The target is a putative DNA-binding, helix-turn-helix domain protein from a viral metagenome.

Target sequence: MKRRNDMDVCADILRTVKEKGGAKKTHLVYGANLNFKMVNRYMKRLLIAGLVVHEAGHGSRDRGLYNITEEGETYLKRYMDATDMLGPMVEVSA

Starting nanobody, numbered sequentially: QVQLVESGGGLVQTGDSLRLSCAASGRTDNINAMGWFRQAPGKERELVAAINRSGKKTYYADFAKGRFTISRDNAKNMLYLRMSSLKPEDTAVYYCAALFFNRNVLNSENYDYWGQGTQVTVSS

Every structure and binding effect here is a computed prediction, plausible but never measured.

## Mutant 1: A50→L, F101→R

The binder's A50, in CDR2, rests against target P88, and F101, in CDR3, lies across target D12 and R15. With leucine and arginine in their places, the design ranks lower than the start.

L50 still touches P88, but R101 keeps only D12, and binder N52 slips off target G87 and P88. Arginine may be a poor neighbor for the positive R15, though the bulkier leucine could also be responsible.

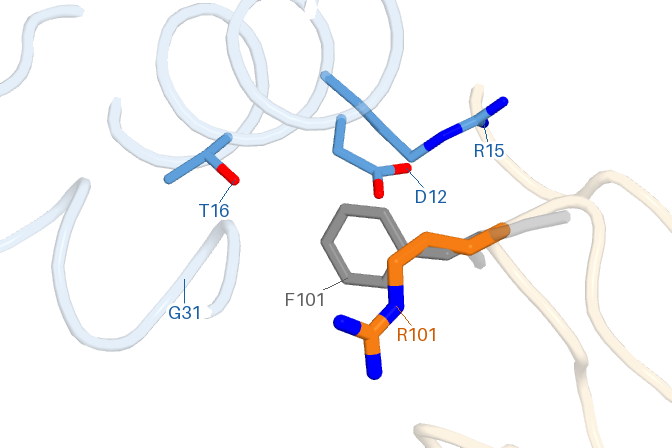
F101→R beside target D12, R15, T16 and G31, with the old side chain gray, the new one orange and target residues blue. Each close-up shows one of several predicted models, with close polar atoms joined by dashes; the text counts only contacts that most of the models share.

## Mutant 2: N52→D, N102→T, R103→K, Y113→L

N52 in CDR2 hydrogen-bonds to target D84. In CDR3, N102 touches target T83, R103 forms a salt bridge with D12, and Y113 hydrogen-bonds to E19. This combination ranks far below the start.

It has no reliable binding pose. Aspartate probably repels D84, and leucine cannot replace tyrosine's hydrogen bond, but no mutation is tested alone.

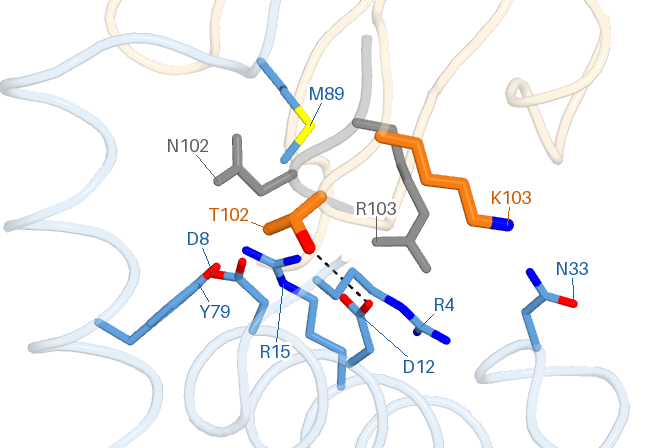
N102→T and R103→K near target R4, D8, D12, R15, N33, Y79 and M89.

## Mutant 3: R53→N, R103→M

Both binder arginines form salt bridges, R53 with target D81 and R103 with D12, and R53 also leans on M80. Neutralizing them is predicted to destabilize the complex.

N53 keeps only its backbone hydrogen bond to target D84, while M103 touches target M1. Lost charge pairing is a likely cost, although the two sites cannot be separated here.

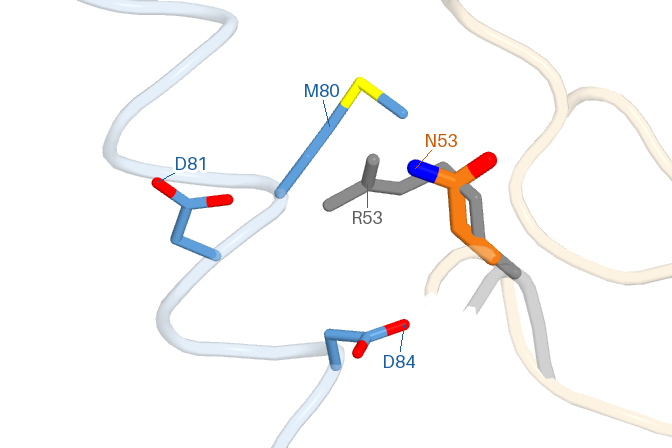
R53→N with target M80, D81 and D84.

## Mutant 4: S54→N, V105→I

S54 in CDR2 hydrogen-bonds to target D84 through side chain and backbone. V105 in CDR3 sits on target P88 and pairs backbones with M89. The mutant is expected to be a weaker binder than the start.

I105 keeps that pairing and adds contact with target M89 and V90. However, N54 merely touches D84, and N52 loses its bond to the carboxylate. The disrupted network seems the likelier cause, despite a new salt bridge from binder R53 to D84.

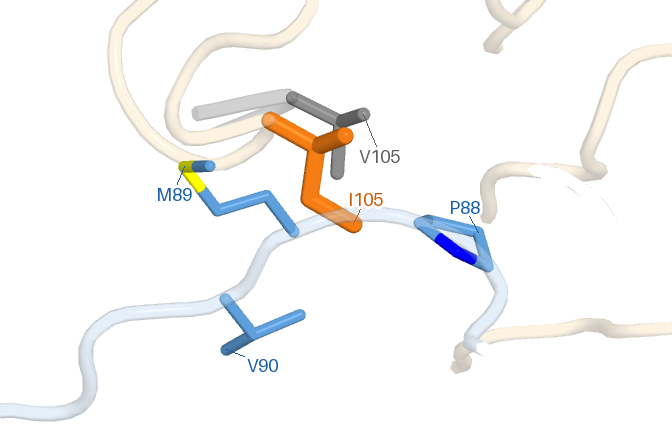
V105→I against target P88, M89 and V90.

## Mutant 5: N102→R, N104→P

In CDR3, N102 touches target T83, and N104 lies against V90 and E91. Arginine and proline here rank higher, and this mutant becomes the current lead.

R102 hydrogen-bonds to the backbone of target T83 and G87 and lies along M89, while P104 contacts M89 and E91. Arginine plausibly suits the free carbonyls where the target's helix ends, and proline may stiffen the binder loop. Either or both could account for the gain.

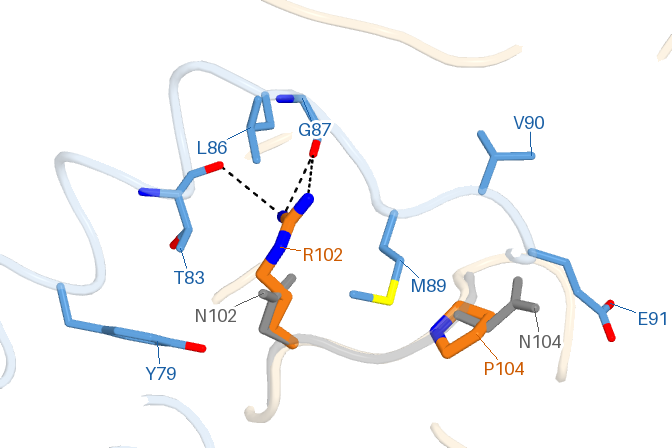
N102→R and N104→P among target Y79, T83, L86, G87, M89, V90 and E91.

## Mutant 6: N30→D, F100→I

In the current lead, N30 of CDR1 touches target K18. F100 of CDR3 covers target R15 and E19, its backbone hydrogen-bonded to R15. The pair of mutations is predicted to stabilize the complex, and both are carried forward.

D30 forms salt bridges with R15 and K18, and I100 covers the same residues as phenylalanine. Matching this basic patch probably helps, even with E19 nearby and the loss of salt bridges from binder D29 to K18 and R53 to target D81. Isoleucine's share is unknown.

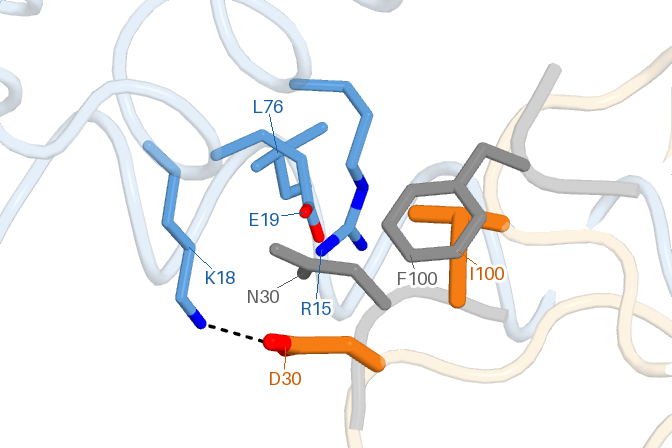
N30→D and F100→I with target R15, K18, E19 and L76.

## Mutant 7: R53→T, V105→A

Binder R53 leans on target M80 and bonds through its backbone to D84, while V105 rests on P88 and pairs with M89. Shortening both drops the design far below the current lead.

The backbone bonds at both positions survive, but the M80 and P88 contacts go, as does binder R102's bond to target T83. Alanine is probably too small to cover the proline ring, and branched threonine may also strain CDR2.

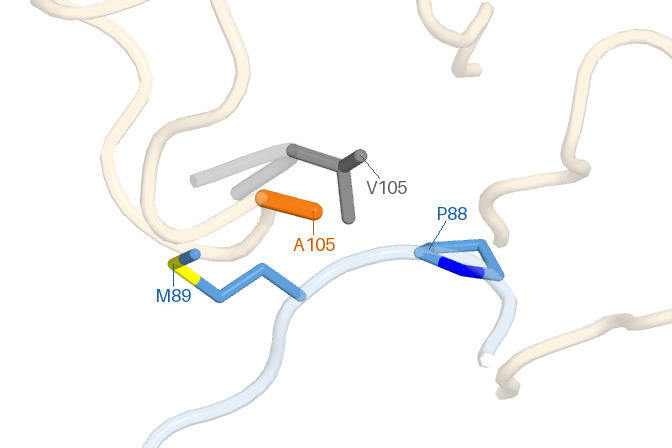
V105→A beside target P88 and M89.

## Mutant 8: P104→V, V105→T

These CDR3 neighbors hold the target's tail, P104 against M89 and E91, and V105 against P88 with a backbone bond to M89. A much weaker binder is expected from this mutant.

The pose shifts. V104 takes over the pairing with M89, T105 only grazes P88, and binder D30 loses its salt bridges. Freeing the loop and putting a hydroxyl on a nonpolar surface may together let CDR3 slip out of register.

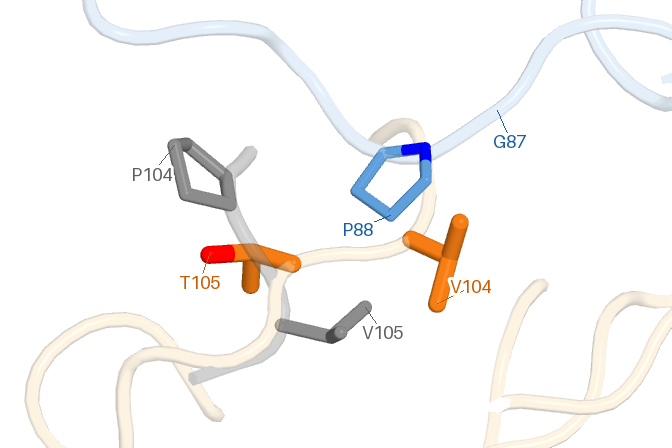
P104→V and V105→T near target G87 and P88, with the old binder laid onto the new pose.

## Mutant 9: N32→Y, S54→I

N32 in CDR1 only brushes target M80 and D84, whereas S54 hydrogen-bonds to D84. With larger residues at both, the design ranks lower than the current lead.

Y32 reaches the backbone of target M89. As in mutant 4, though, replacing S54 removes its bonds to D84 and N52's bond to the carboxylate, and a new salt bridge from R53 is not enough. The recurrence suggests that serine organizes this site.

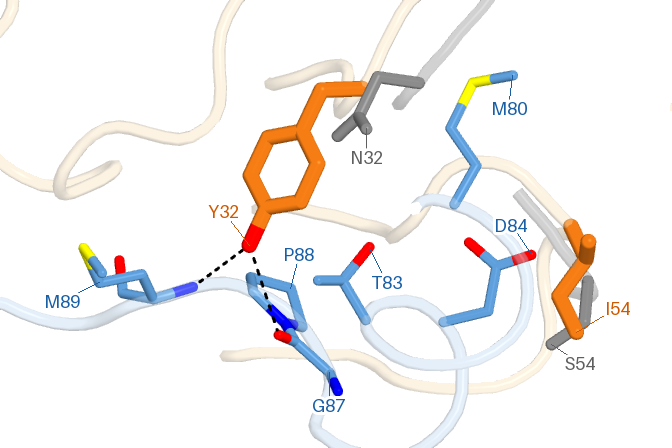
N32→Y and S54→I with target M80, T83, D84, G87, P88 and M89.

## Mutant 10: N32→I, I51→L, R53→G, L99→A

Binder N32 skims target M80 and D84, I51 skims P88, and L99 makes no lasting target contact. R53 touches M80 and bonds through its backbone to D84. Changing all four gives what is expected to be a stronger binder, which takes over as the current lead.

I32 lightly touches target Y79, M80 and T83, G53 keeps the backbone bond, and L51 and A99 contribute no new contact. The contacts do not explain the gain. Glycine may ease the CDR2 turn, or the other mutations may improve the nanobody's own packing.

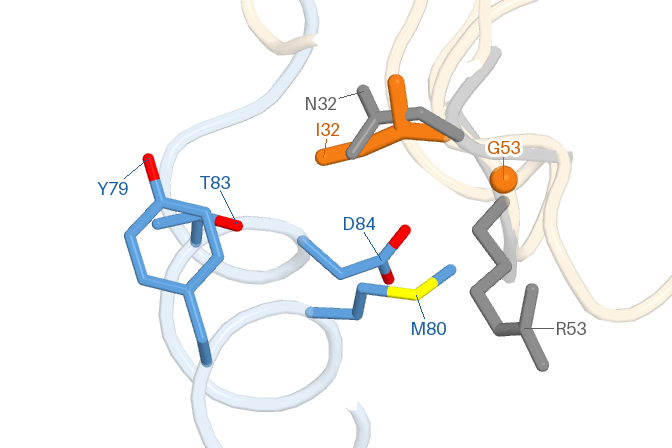
R53→G and N32→I next to target Y79, M80, T83 and D84.

## Mutant 11: Y59→R, F101→A

Y59 in CDR2 lies on target V90, and F101 spans target D12 and R15. Without these rings, the design ranks far lower than the current lead.

No dependable pose emerges. Alanine presumably leaves the helix face uncovered, and charged arginine is an unpromising partner for valine, so either could be to blame.

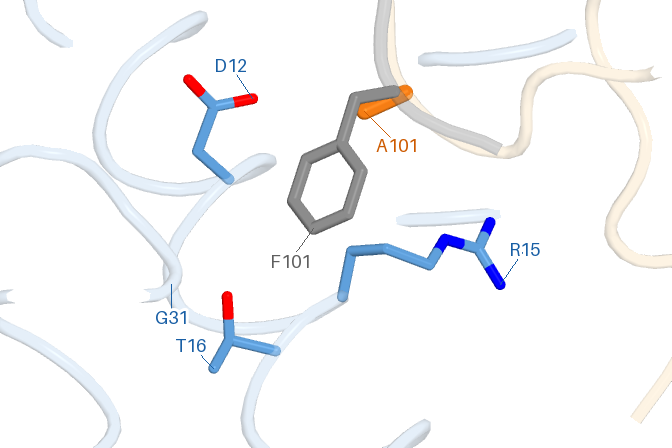
F101→A near target D12, R15, T16 and G31, with the mutant laid onto the earlier design's pose.

## Mutant 12: R27→Y, N52→F, F101→Y, R103→D

R27 in CDR1 hydrogen-bonds to the backbone of target K18, and N52 bonds to D84. F101 covers target D12 and R15, and R103 pairs with D12. These mutations are predicted to destabilize the complex severely.

The binder finds no trustworthy placement. Likely contributors are an aspartate facing D12 and a phenylalanine unable to hydrogen-bond to D84. Little can be concluded about the tyrosines.

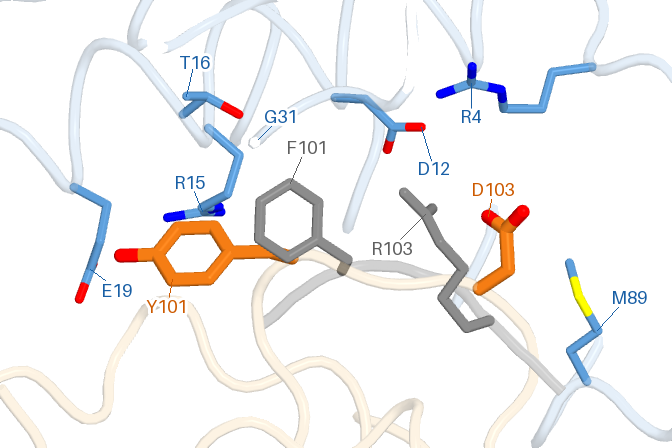
R103→D and F101→Y near target R4, D12, R15, T16, E19, G31 and M89, with the mutant laid onto the earlier design's pose.

## Mutant 13: L51→D, V105→I

Binder L51 scarcely reaches target P88, while V105 sits on P88 and M89 and pairs with the latter's backbone. The mutant falls far below the current lead in rank.

Its pose is too uncertain to read. Since I105 kept its contacts in mutant 4, suspicion falls on D51. This position usually faces the nanobody's core, where a charge could distort CDR2.

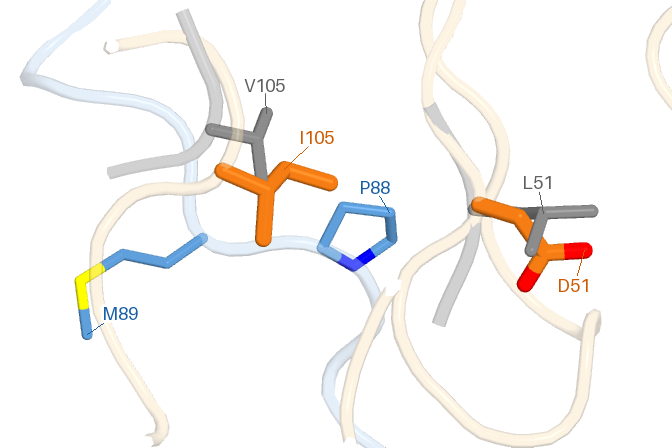
V105→I and L51→D with target P88 and M89, the mutant laid onto the earlier design's pose.

## Mutant 14: I32→T, K57→V

Binder I32 brushes target Y79, M80 and T83. K57 in CDR2 lies along target M85 and G87 and hydrogen-bonds to the M85 backbone. This mutant is expected to be a far weaker binder.

Again the placement is unreliable. Valine lacks lysine's reach and its amine for the helix end, which is a plausible cause, though a more polar residue at 32 may matter too.

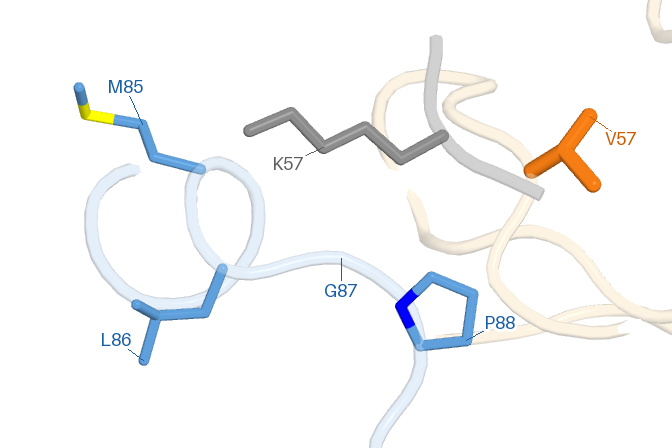
K57→V beside target M85, L86, G87 and P88, with the mutant laid onto the earlier design's pose.

## Mutant 15: F101→L, R102→Y

Binder F101 covers target D12 and R15, and R102 bonds to the backbone of target T83 and G87. The current lead ranks far above this mutant.

L101 keeps only D12. Y102 touches target T83, L86 and M89 and bonds to G87, but no longer to T83. Binder R27 and D30 also lose their polar links to K18, and D30 its bridge to R15, suggesting that changes in CDR3 loosen CDR1's hold.

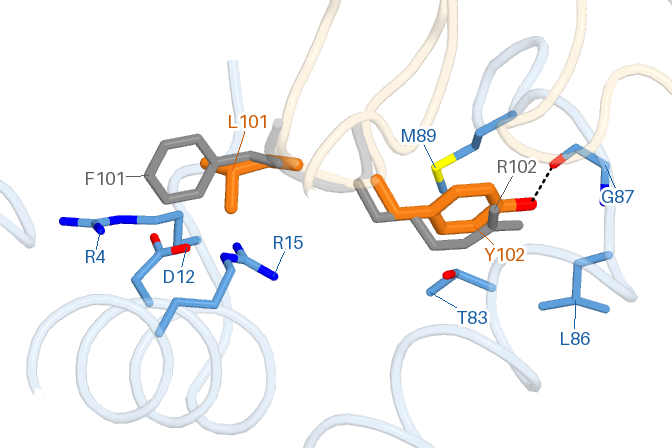
R102→Y and F101→L among target R4, D12, R15, T83, L86, G87 and M89, with the old binder laid onto the new pose.

## Mutant 16: A50→V, Y59→W, R102→F, P104→E

Binder A50 grazes target P88, and Y59 rests on V90. R102 bonds to the backbone of target T83 and G87, and P104 contacts M89 and E91. Together the substitutions are predicted to destabilize the complex.

V50 settles onto P88, W59 stays on V90, and E104 retains only M89. F102 moves to a patch including target A11, D12, L76, Y79 and M80. That broader packing apparently cannot offset the loss of arginine's hydrogen bonds, proline's rigidity, or both.

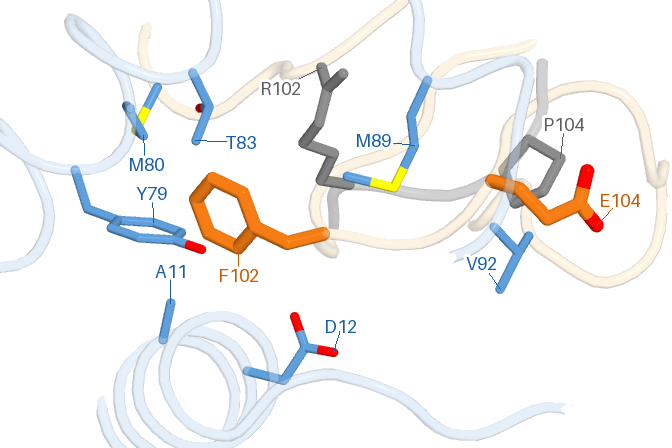
R102→F and P104→E with target A11, D12, Y79, M80, T83, M89 and V92.

## What the target favors

Mutant 10 is the best design overall, ranking far above the start with a confidently predicted interface. It carries N30→D, N32→I, I51→L, R53→G, L99→A, F100→I, N102→R and N104→P.

Its sequence: QVQLVESGGGLVQTGDSLRLSCAASGRTDDIIAMGWFRQAPGKERELVAALNGSGKKTYYADFAKGRFTISRDNAKNMLYLRMSSLKPEDTAVYYCAAAIFRRPVLNSENYDYWGQGTQVTVSS

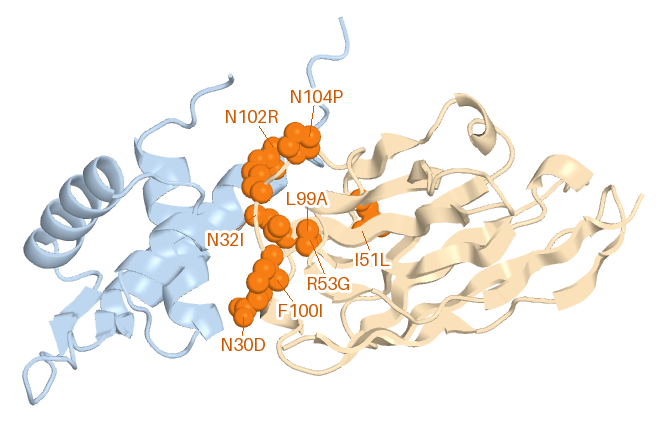
The whole final complex, target pale blue and binder pale orange, with side chains that differ from the start as orange spheres.

Along the target helix from D12 to E19, the predictions favor matched charges and nonpolar cover: binder D30 against R15 and K18, R103 against D12, and I100 and F101 across the helix face.

Around target T83 to G87, they favor hydrogen-bond donors. Small, polar N52 and S54 of the binder hold D84, while long, basic K57 and R102 reach the target backbone. Binder position 53 can bond through its backbone alone, and glycine serves there.

On the tail from P88 to E91, they favor binder P104, V105 and Y59, which supply nonpolar contact, with V105 pairing backbones with target M89.

The predictions argue against acids facing target D12 or D84, larger residues at binder position 54, a charge at 51, a smaller or polar residue at 105, and replacing F101 or R102. Because mutations always came in groups, these preferences remain inferences.